Target, a phosphotyrosine protein phosphatase from Lachnospiraceae: MRVVRLIFVDKKGNARSAMACALYKKMYEDSGIEAMARGLVVSFGEPLNQKAEAVMVGKGLDTTGFISQQLSEKDIKPGTLIFTMKESDQKRIIAEYSGANERNTFVLSSFVGEELEIMDPYGGSLQVYGICLEALGSTLKKLPEKLKEIENER

Starting binder, a 121-residue nanobody (VHH): QVQLVESGGGLVQAGGSLRLSCAASGYTFSIYQMGWFRQAPGKEREGVAAMNWDDGSPLYADSVKGRFTISRDKGKNTVYLQMDSLKPEDTATYYCAAITVVPGRPAKMHWGQGTQVTVSS

Structure prediction before any mutation:
Amino acid sequence: MRVVRLIFVDKKGNARSAMACALYKKMYEDSGIEAMARGLVVSFGEPLNQKAEAVMVGKGLDTTGFISQQLSEKDIKPGTLIFTMKESDQKRIIAEYSGANERNTFVLSSFVGEELEIMDPYGGSLQVYGICLEALGSTLKKLPEKLKEIENER
Amino acid sequence: QVQLVESGGGLVQAGGSLRLSCAASGYTFSIYQMGWFRQAPGKEREGVAAMNWDDGSPLYADSVKGRFTISRDKGKNTVYLQMDSLKPEDTATYYCAAITVVPGRPAKMHWGQGTQVTVSS
């Protein structure tokens, strides 16, 4: 399987998913893999969560022009992997999206072999958002090796 | 600064209709999206409907699909929300919201002062 797209997903699409997407783009700009962030419940496109934006700017991540978008079937083309922050979101996507299945939809932390999900920073301080961004960075450092494994599978 | 002025709220019986309007004014920004949020007492603010300003494509919350219709008049910089088949659970303060974009800068959210919609049973 040739991987061409990663979609990072959380509920609103403007915090953990956006942070993961921006981190991936900065860390792996030569990968040839398109990264995007999406939400499960987006009835109004929104800017980045303000605390997420603040910690992203502090790490030199691109925050320009971000507006959250609903995950759609058109996003799920051949060669797409979907990464959720929690298992309930993974199961919801597989149940509700015809292009999603257990072979292309994963909890991000589980995909890289970590035991704990990336905790939702919502309602927390700026420091909690910073810890979340660091955890996402640590998790994403493991991603290229796991992607090579999935591309080598038949 | 973009200023947003809502009108059209009020008291209506369940099953009735209301039409909200929101006019944007101020100095020149590129409006990306305009639409509506609502907030009932003791609840989190939630998105209701949004309209992409360029292509006119709408978004709706699941709870209002089929009952509410968003539309716009680009010439007047005005967005409308036609609310039909109203239910008591639609009772809230409705806020107009707009997103403006400037190249090279984060998108910005702007808020109106809100208009009360009360749906009696």

Residues are numbered sequentially along each chain, not by an antibody scheme. The site is mostly loop, comprising target Ser43 to Pro47 and the stretch around Gly65 and Ile67, with helical Glu53 nearby. Target Phe44 is surrounded by binder Gln33, Phe37, Ala50, Ala97, Ile99 and Met109, while target Ile67 meets binder Tyr32, Ile99 and Ala107.

Every structure and every effect on binding described here comes from computation rather than experiment. Each mutant is made from, and compared with, the working design, the best sequence up to that point.

## Mutant 1: P106G

Think of P106G as a large downgrade to predicted binding. Pro106, in the binder's CDR3, rests against target Glu53, and with glycine there the complex can no longer be modelled reliably. Proline restricts the backbone whereas glycine frees it, so the loop may lose its shape along with the contact.

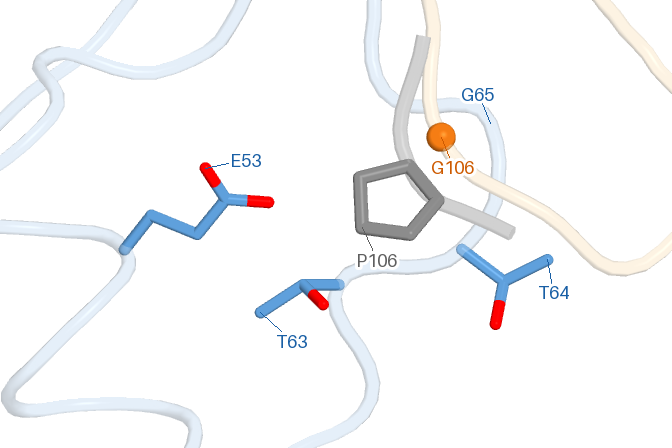
P106G near target Glu53, Thr63, Thr64 and Gly65, with the old side chain gray, the new one orange and target residues blue, as in all close-ups. Throughout, dashed lines are the polar contacts of just the one model drawn; the text counts only contacts that most of the models share.

## Mutant 2: Q33T

Q33T pushes predicted binding sharply downward. Gln33, in CDR1, lies against target Phe44 and hydrogen-bonds to the backbone of target Gly45. The mutant has no dependable binding pose. Threonine is also polar, but probably too short to reach the same partner.

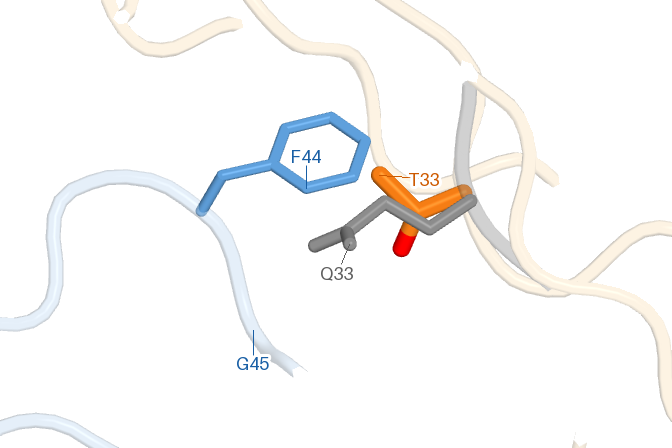
Q33T beside target Phe44 and Gly45.

## Mutant 3: G35D/A107G

For G35D/A107G, the prediction is greatly weakened binding. Gly35 in CDR1 grazes target Phe44, and Ala107 in CDR3 contacts target Ile67. Aspartate could bring a charge close to the aromatic ring, while glycine removes a small nonpolar contact. No convincing complex emerges, and either mutation could be responsible.

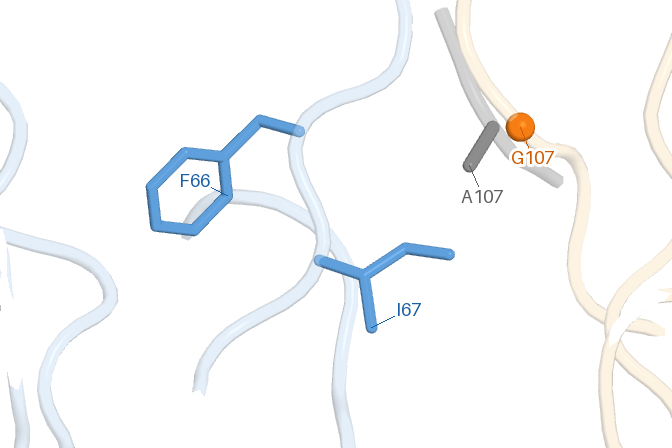
A107G, laid onto the earlier design's pose, with target Phe66 and Ile67.

## Mutant 4: A107T

In comparison to the working design, the binder carrying A107T shows a gain in predicted affinity. Alanine touches only target Ile67. Threonine keeps that contact, extends to target Gly65 and Phe66, and hydrogen-bonds to the Phe66 backbone, although binder Pro106 loses its packing with target Glu53. A small side chain bearing both a methyl and a hydroxyl appears well suited to this exposed stretch of backbone. A107T is carried forward.

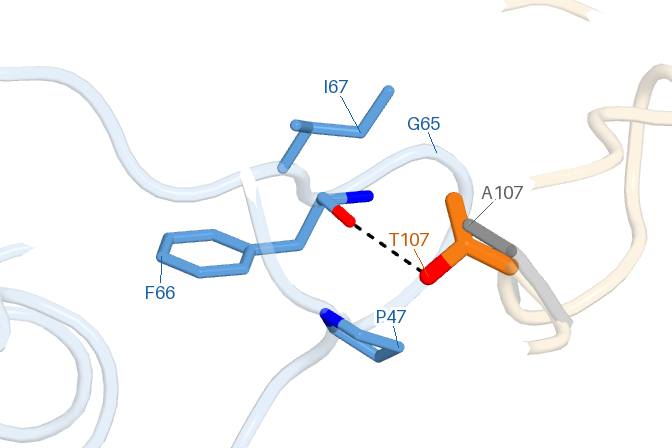
A107T with target Pro47, Gly65, Phe66 and Ile67.

## Mutant 5: F29S/Y32K

The F29S/Y32K variant is expected to gain affinity for the target. Both positions are in CDR1. Residue 29 makes no lasting target contact before or after, and Lys32 only brushes the target Ile67 that tyrosine packed against. Elsewhere, binder Val101 gains contact with Ile67, and binder Gln33 with target Gly45. The benefit may therefore be indirect, and it cannot be assigned to either mutation. Both enter the working design, in which Thr107 now sits against target Pro47 while keeping its hydrogen bond.

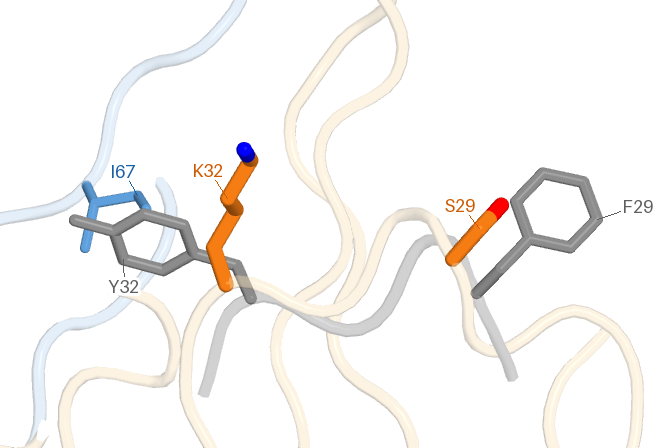
Y32K and F29S, shown with target Ile67.

## Mutant 6: I99F/V101Y/R105I/P106K

I99F/V101Y/R105I/P106K is strongly unfavorable for predicted binding. Within CDR3, Ile99 bridges target Phe44, Pro47 and Ile67, whereas phenylalanine trades Phe44 for Glu46. Tyr101 shifts from target Ile67 to Gly65, and Ile105 loses arginine's light touch on target Thr64 and Gly65. Lys106, like proline, only skims target Glu53 despite its opposite charge. Binder Thr107 moves from Pro47 to Gly65, and Met109 leaves Glu46. The larger rings may displace the loop, but no single cause is isolated.

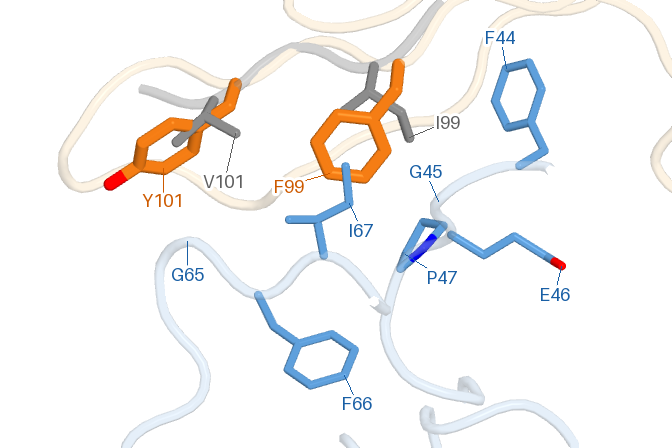
I99F and V101Y with target Phe44 to Pro47 and Gly65 to Ile67.

## Mutant 7: Q33E/A97G/I99N/P106Y

Think of Q33E/A97G/I99N/P106Y as a major setback for modelled binding. No trustworthy pose is found, so any explanation rests on the old contacts. Glutamate lacks the amide hydrogens that Gln33 can offer target Gly45. Gly97 removes a methyl from beside target Phe44, Asn99 puts a polar group among nonpolar partners, and Tyr106 gives up proline's rigidity. Any of these could contribute.

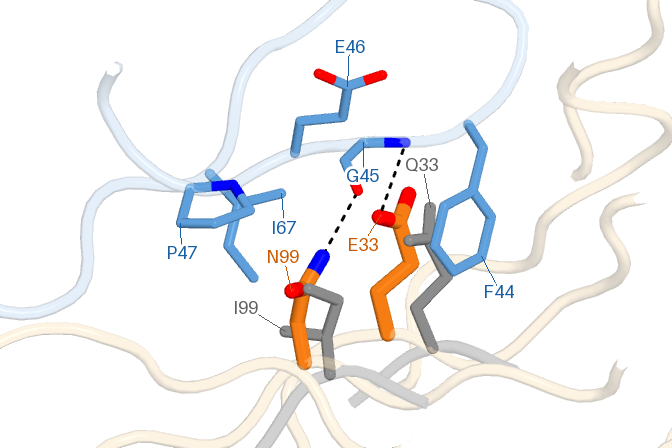
I99N and Q33E with target Phe44 to Pro47 and Ile67.

## Mutant 8: L59I/T107V

L59I/T107V leaves predicted binding about where it was. In CDR2, Ile59 keeps leucine's contact with target Ser43 and adds Phe44. Val107 stays against target Pro47 and adds Gly65, but loses the hydrogen bond to Phe66, and binder Val101 leaves target Ile67. Gains and losses may cancel. Since valine resembles threonine in shape, fit at 107 may matter as well as hydrogen bonding. Neither mutation is kept.

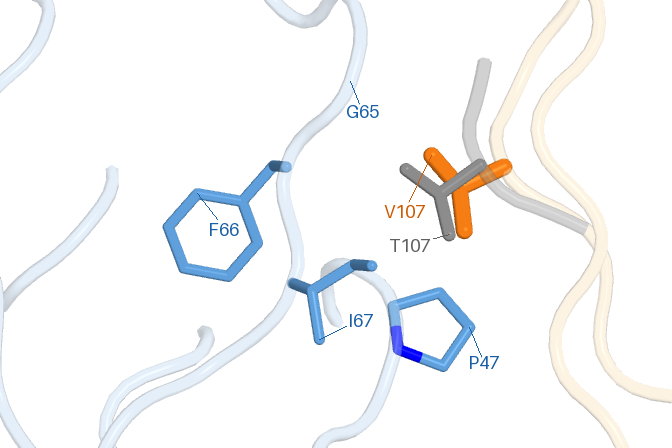
T107V with target Pro47, Gly65, Phe66 and Ile67.

## Mutant 9: Q33M

For Q33M, the prediction is weaker binding than the working design's. Methionine is similar in length to glutamine and preserves the packing on target Phe44 and Gly45, but the hydrogen bond to the Gly45 backbone disappears. Read together with Q33T, this suggests that position 33 needs both reach and a hydrogen-bonding tip.

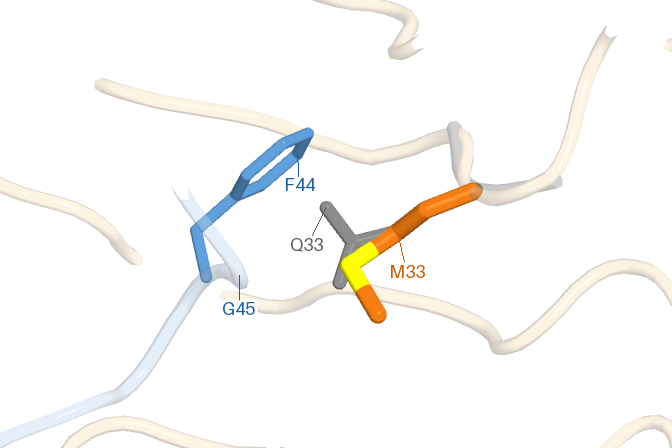
Q33M beside target Phe44 and Gly45.

## Mutant 10: L59T/I99L

Compared with the working design, the binder carrying L59T/I99L shows little change in computed affinity. Thr59 still contacts target Ser43, and Leu99 holds target Pro47 and Ile67 but releases Phe44. Binder Thr107 gains packing on target Gly65, while Gln33 loses packing on target Gly45. Leucine's similar size and nonpolar character probably explain why it is tolerated. The working design stays unchanged.

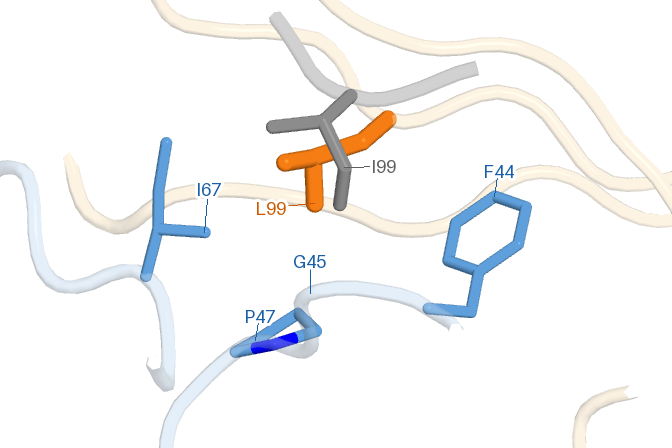
I99L with target Phe44, Gly45, Pro47 and Ile67.

## Mutant 11: V101T/T107I

The V101T/T107I variant is predicted to lose much of its affinity. The more polar Thr101 retains only a faint contact with target Ile67. Ile107 touches target Pro47, Gly65 and Ile67 but makes no hydrogen bond to Phe66, and binder Met109 loses target Glu46. Mutant 8 gives up the same bond without a net penalty, so isoleucine's extra bulk or the polarity at 101 may matter here.

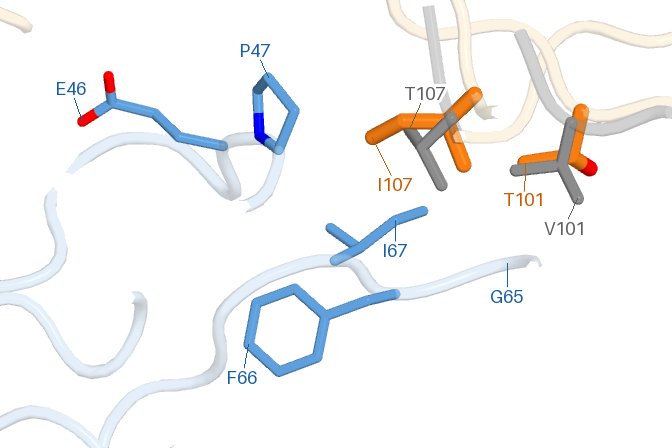
T107I and V101T with target Glu46, Pro47 and Gly65 to Ile67.

## Mutant 12: G35P/I99F

G35P/I99F is highly unfavorable for computed binding, and no credible complex is obtained. Proline at 35 may distort the binder's backbone next to target Phe44, and phenylalanine at 99 may crowd the space between target Phe44, Pro47 and Ile67. Phe99 also appears in mutant 6, but is never tested alone.

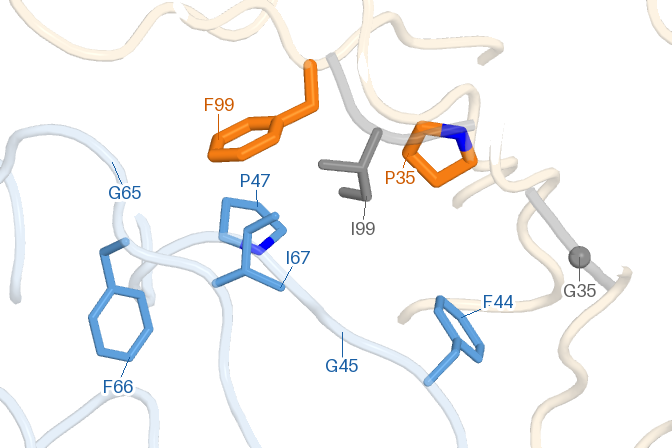
I99F and G35P with target Phe44, Gly45, Pro47 and Gly65 to Ile67.

## Mutant 13: M109Y

Think of M109Y as a steep drop in expected binding. Met109, in CDR3, spans target Phe44, Glu46 and Pro47. Tyrosine keeps the latter two and hydrogen-bonds to Glu46, but loses Phe44. Binder Phe37 also loses Glu46, although Leu59 gains Phe44. The new hydrogen bond apparently cannot make up for the fit of a flexible, nonpolar side chain.

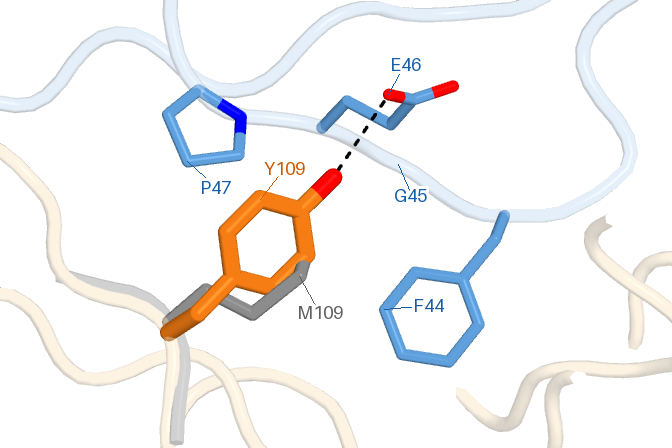
M109Y with target Phe44, Gly45, Glu46 and Pro47.

## Mutant 14: K32Y/L59T/I99L/R105T

K32Y/L59T/I99L/R105T pushes predicted binding upward. The restored Tyr32 packs against target Ile67 again, Thr59 hydrogen-bonds to the backbone of target Ser43, and Leu99 holds target Pro47 and Ile67 without Phe44. Thr105 forms a backbone-to-backbone hydrogen bond with target Gly65, as arginine did in the starting design.

Elsewhere, binder framework residue Glu44 meets target Tyr122, Pro106 regains target Glu53, and Thr107 trades target Pro47 for Gly65. Binder Gln33 and Val101 lose packing on target Gly45 and Ile67, respectively. Because L59T/I99L alone is neutral, the gain probably involves K32Y, R105T or their interplay with that pair. All four are carried forward.

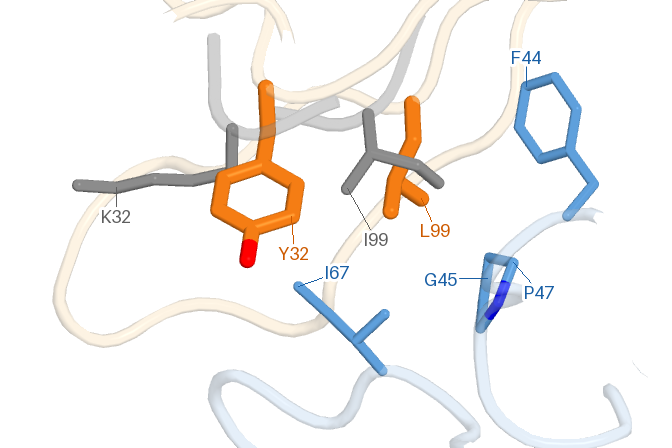
I99L and K32Y with target Phe44, Gly45, Pro47 and Ile67.

## Mutant 15: L99K/G104P

For L99K/G104P, the prediction is much weaker binding, with no reliable pose. Lysine introduces a charge where leucine lay against nonpolar target Pro47 and Ile67. Proline constrains CDR3 at a glycine that only grazed target Thr64. Either could disrupt the interface.

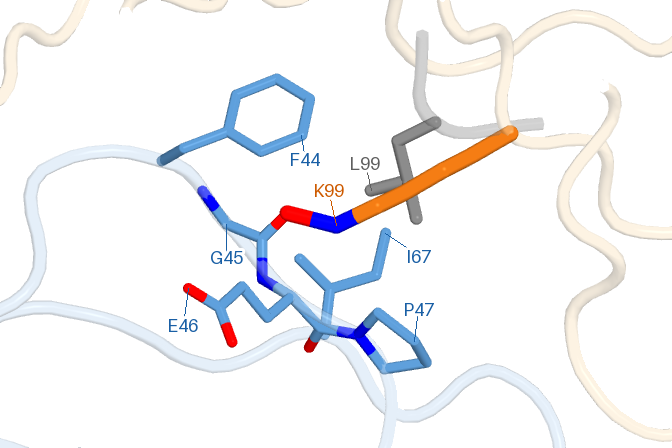
L99K with target Phe44 to Pro47 and Ile67.

## The final design and its site

The best design is mutant 14, which differs from the start by F29S/L59T/I99L/R105T/A107T. Its interface is modelled with confidence, and its predicted binding is far better than the starting binder's.

Final sequence: QVQLVESGGGLVQAGGSLRLSCAASGYTSSIYQMGWFRQAPGKEREGVAAMNWDDGSPTYADSVKGRFTISRDKGKNTVYLQMDSLKPEDTATYYCAALTVVPGTPTKMHWGQGTQVTVSS

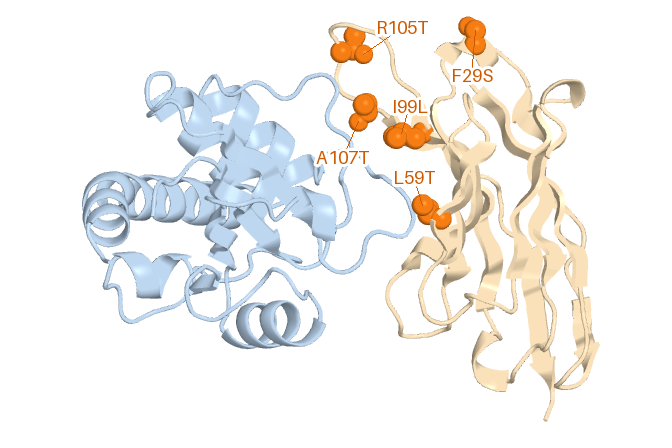
The whole final complex, with the target pale blue, the binder pale orange and side chains that differ from the start as orange spheres.

The predictions favor a close, largely nonpolar enclosure of target Phe44, supplied by binder Phe37, Ala50, Ala97 and a flexible Met109, with Gln33 alongside. They favor leucine or isoleucine at binder position 99, between target Pro47 and Ile67. In the best design Tyr32 also covers Ile67, and Pro106 rests on target Glu53.

The favored hydrogen bonds go to the target's loop backbone: binder Gln33 to Gly45, Gly47 and Thr59 to Ser43, the backbone of residue 105 to Gly65, and Thr107 to Phe66. Single mutations most clearly support glutamine at 33, proline at 106, threonine at 107 and methionine at 109.

The predictions argue against shortening Gln33 or removing its amide, placing glycine at 106, or putting tyrosine at 109. With less certainty, because these mutations come only in combination, they also disfavor replacing Gly35, aromatic or polar residues at 99, and glycine or isoleucine at 107.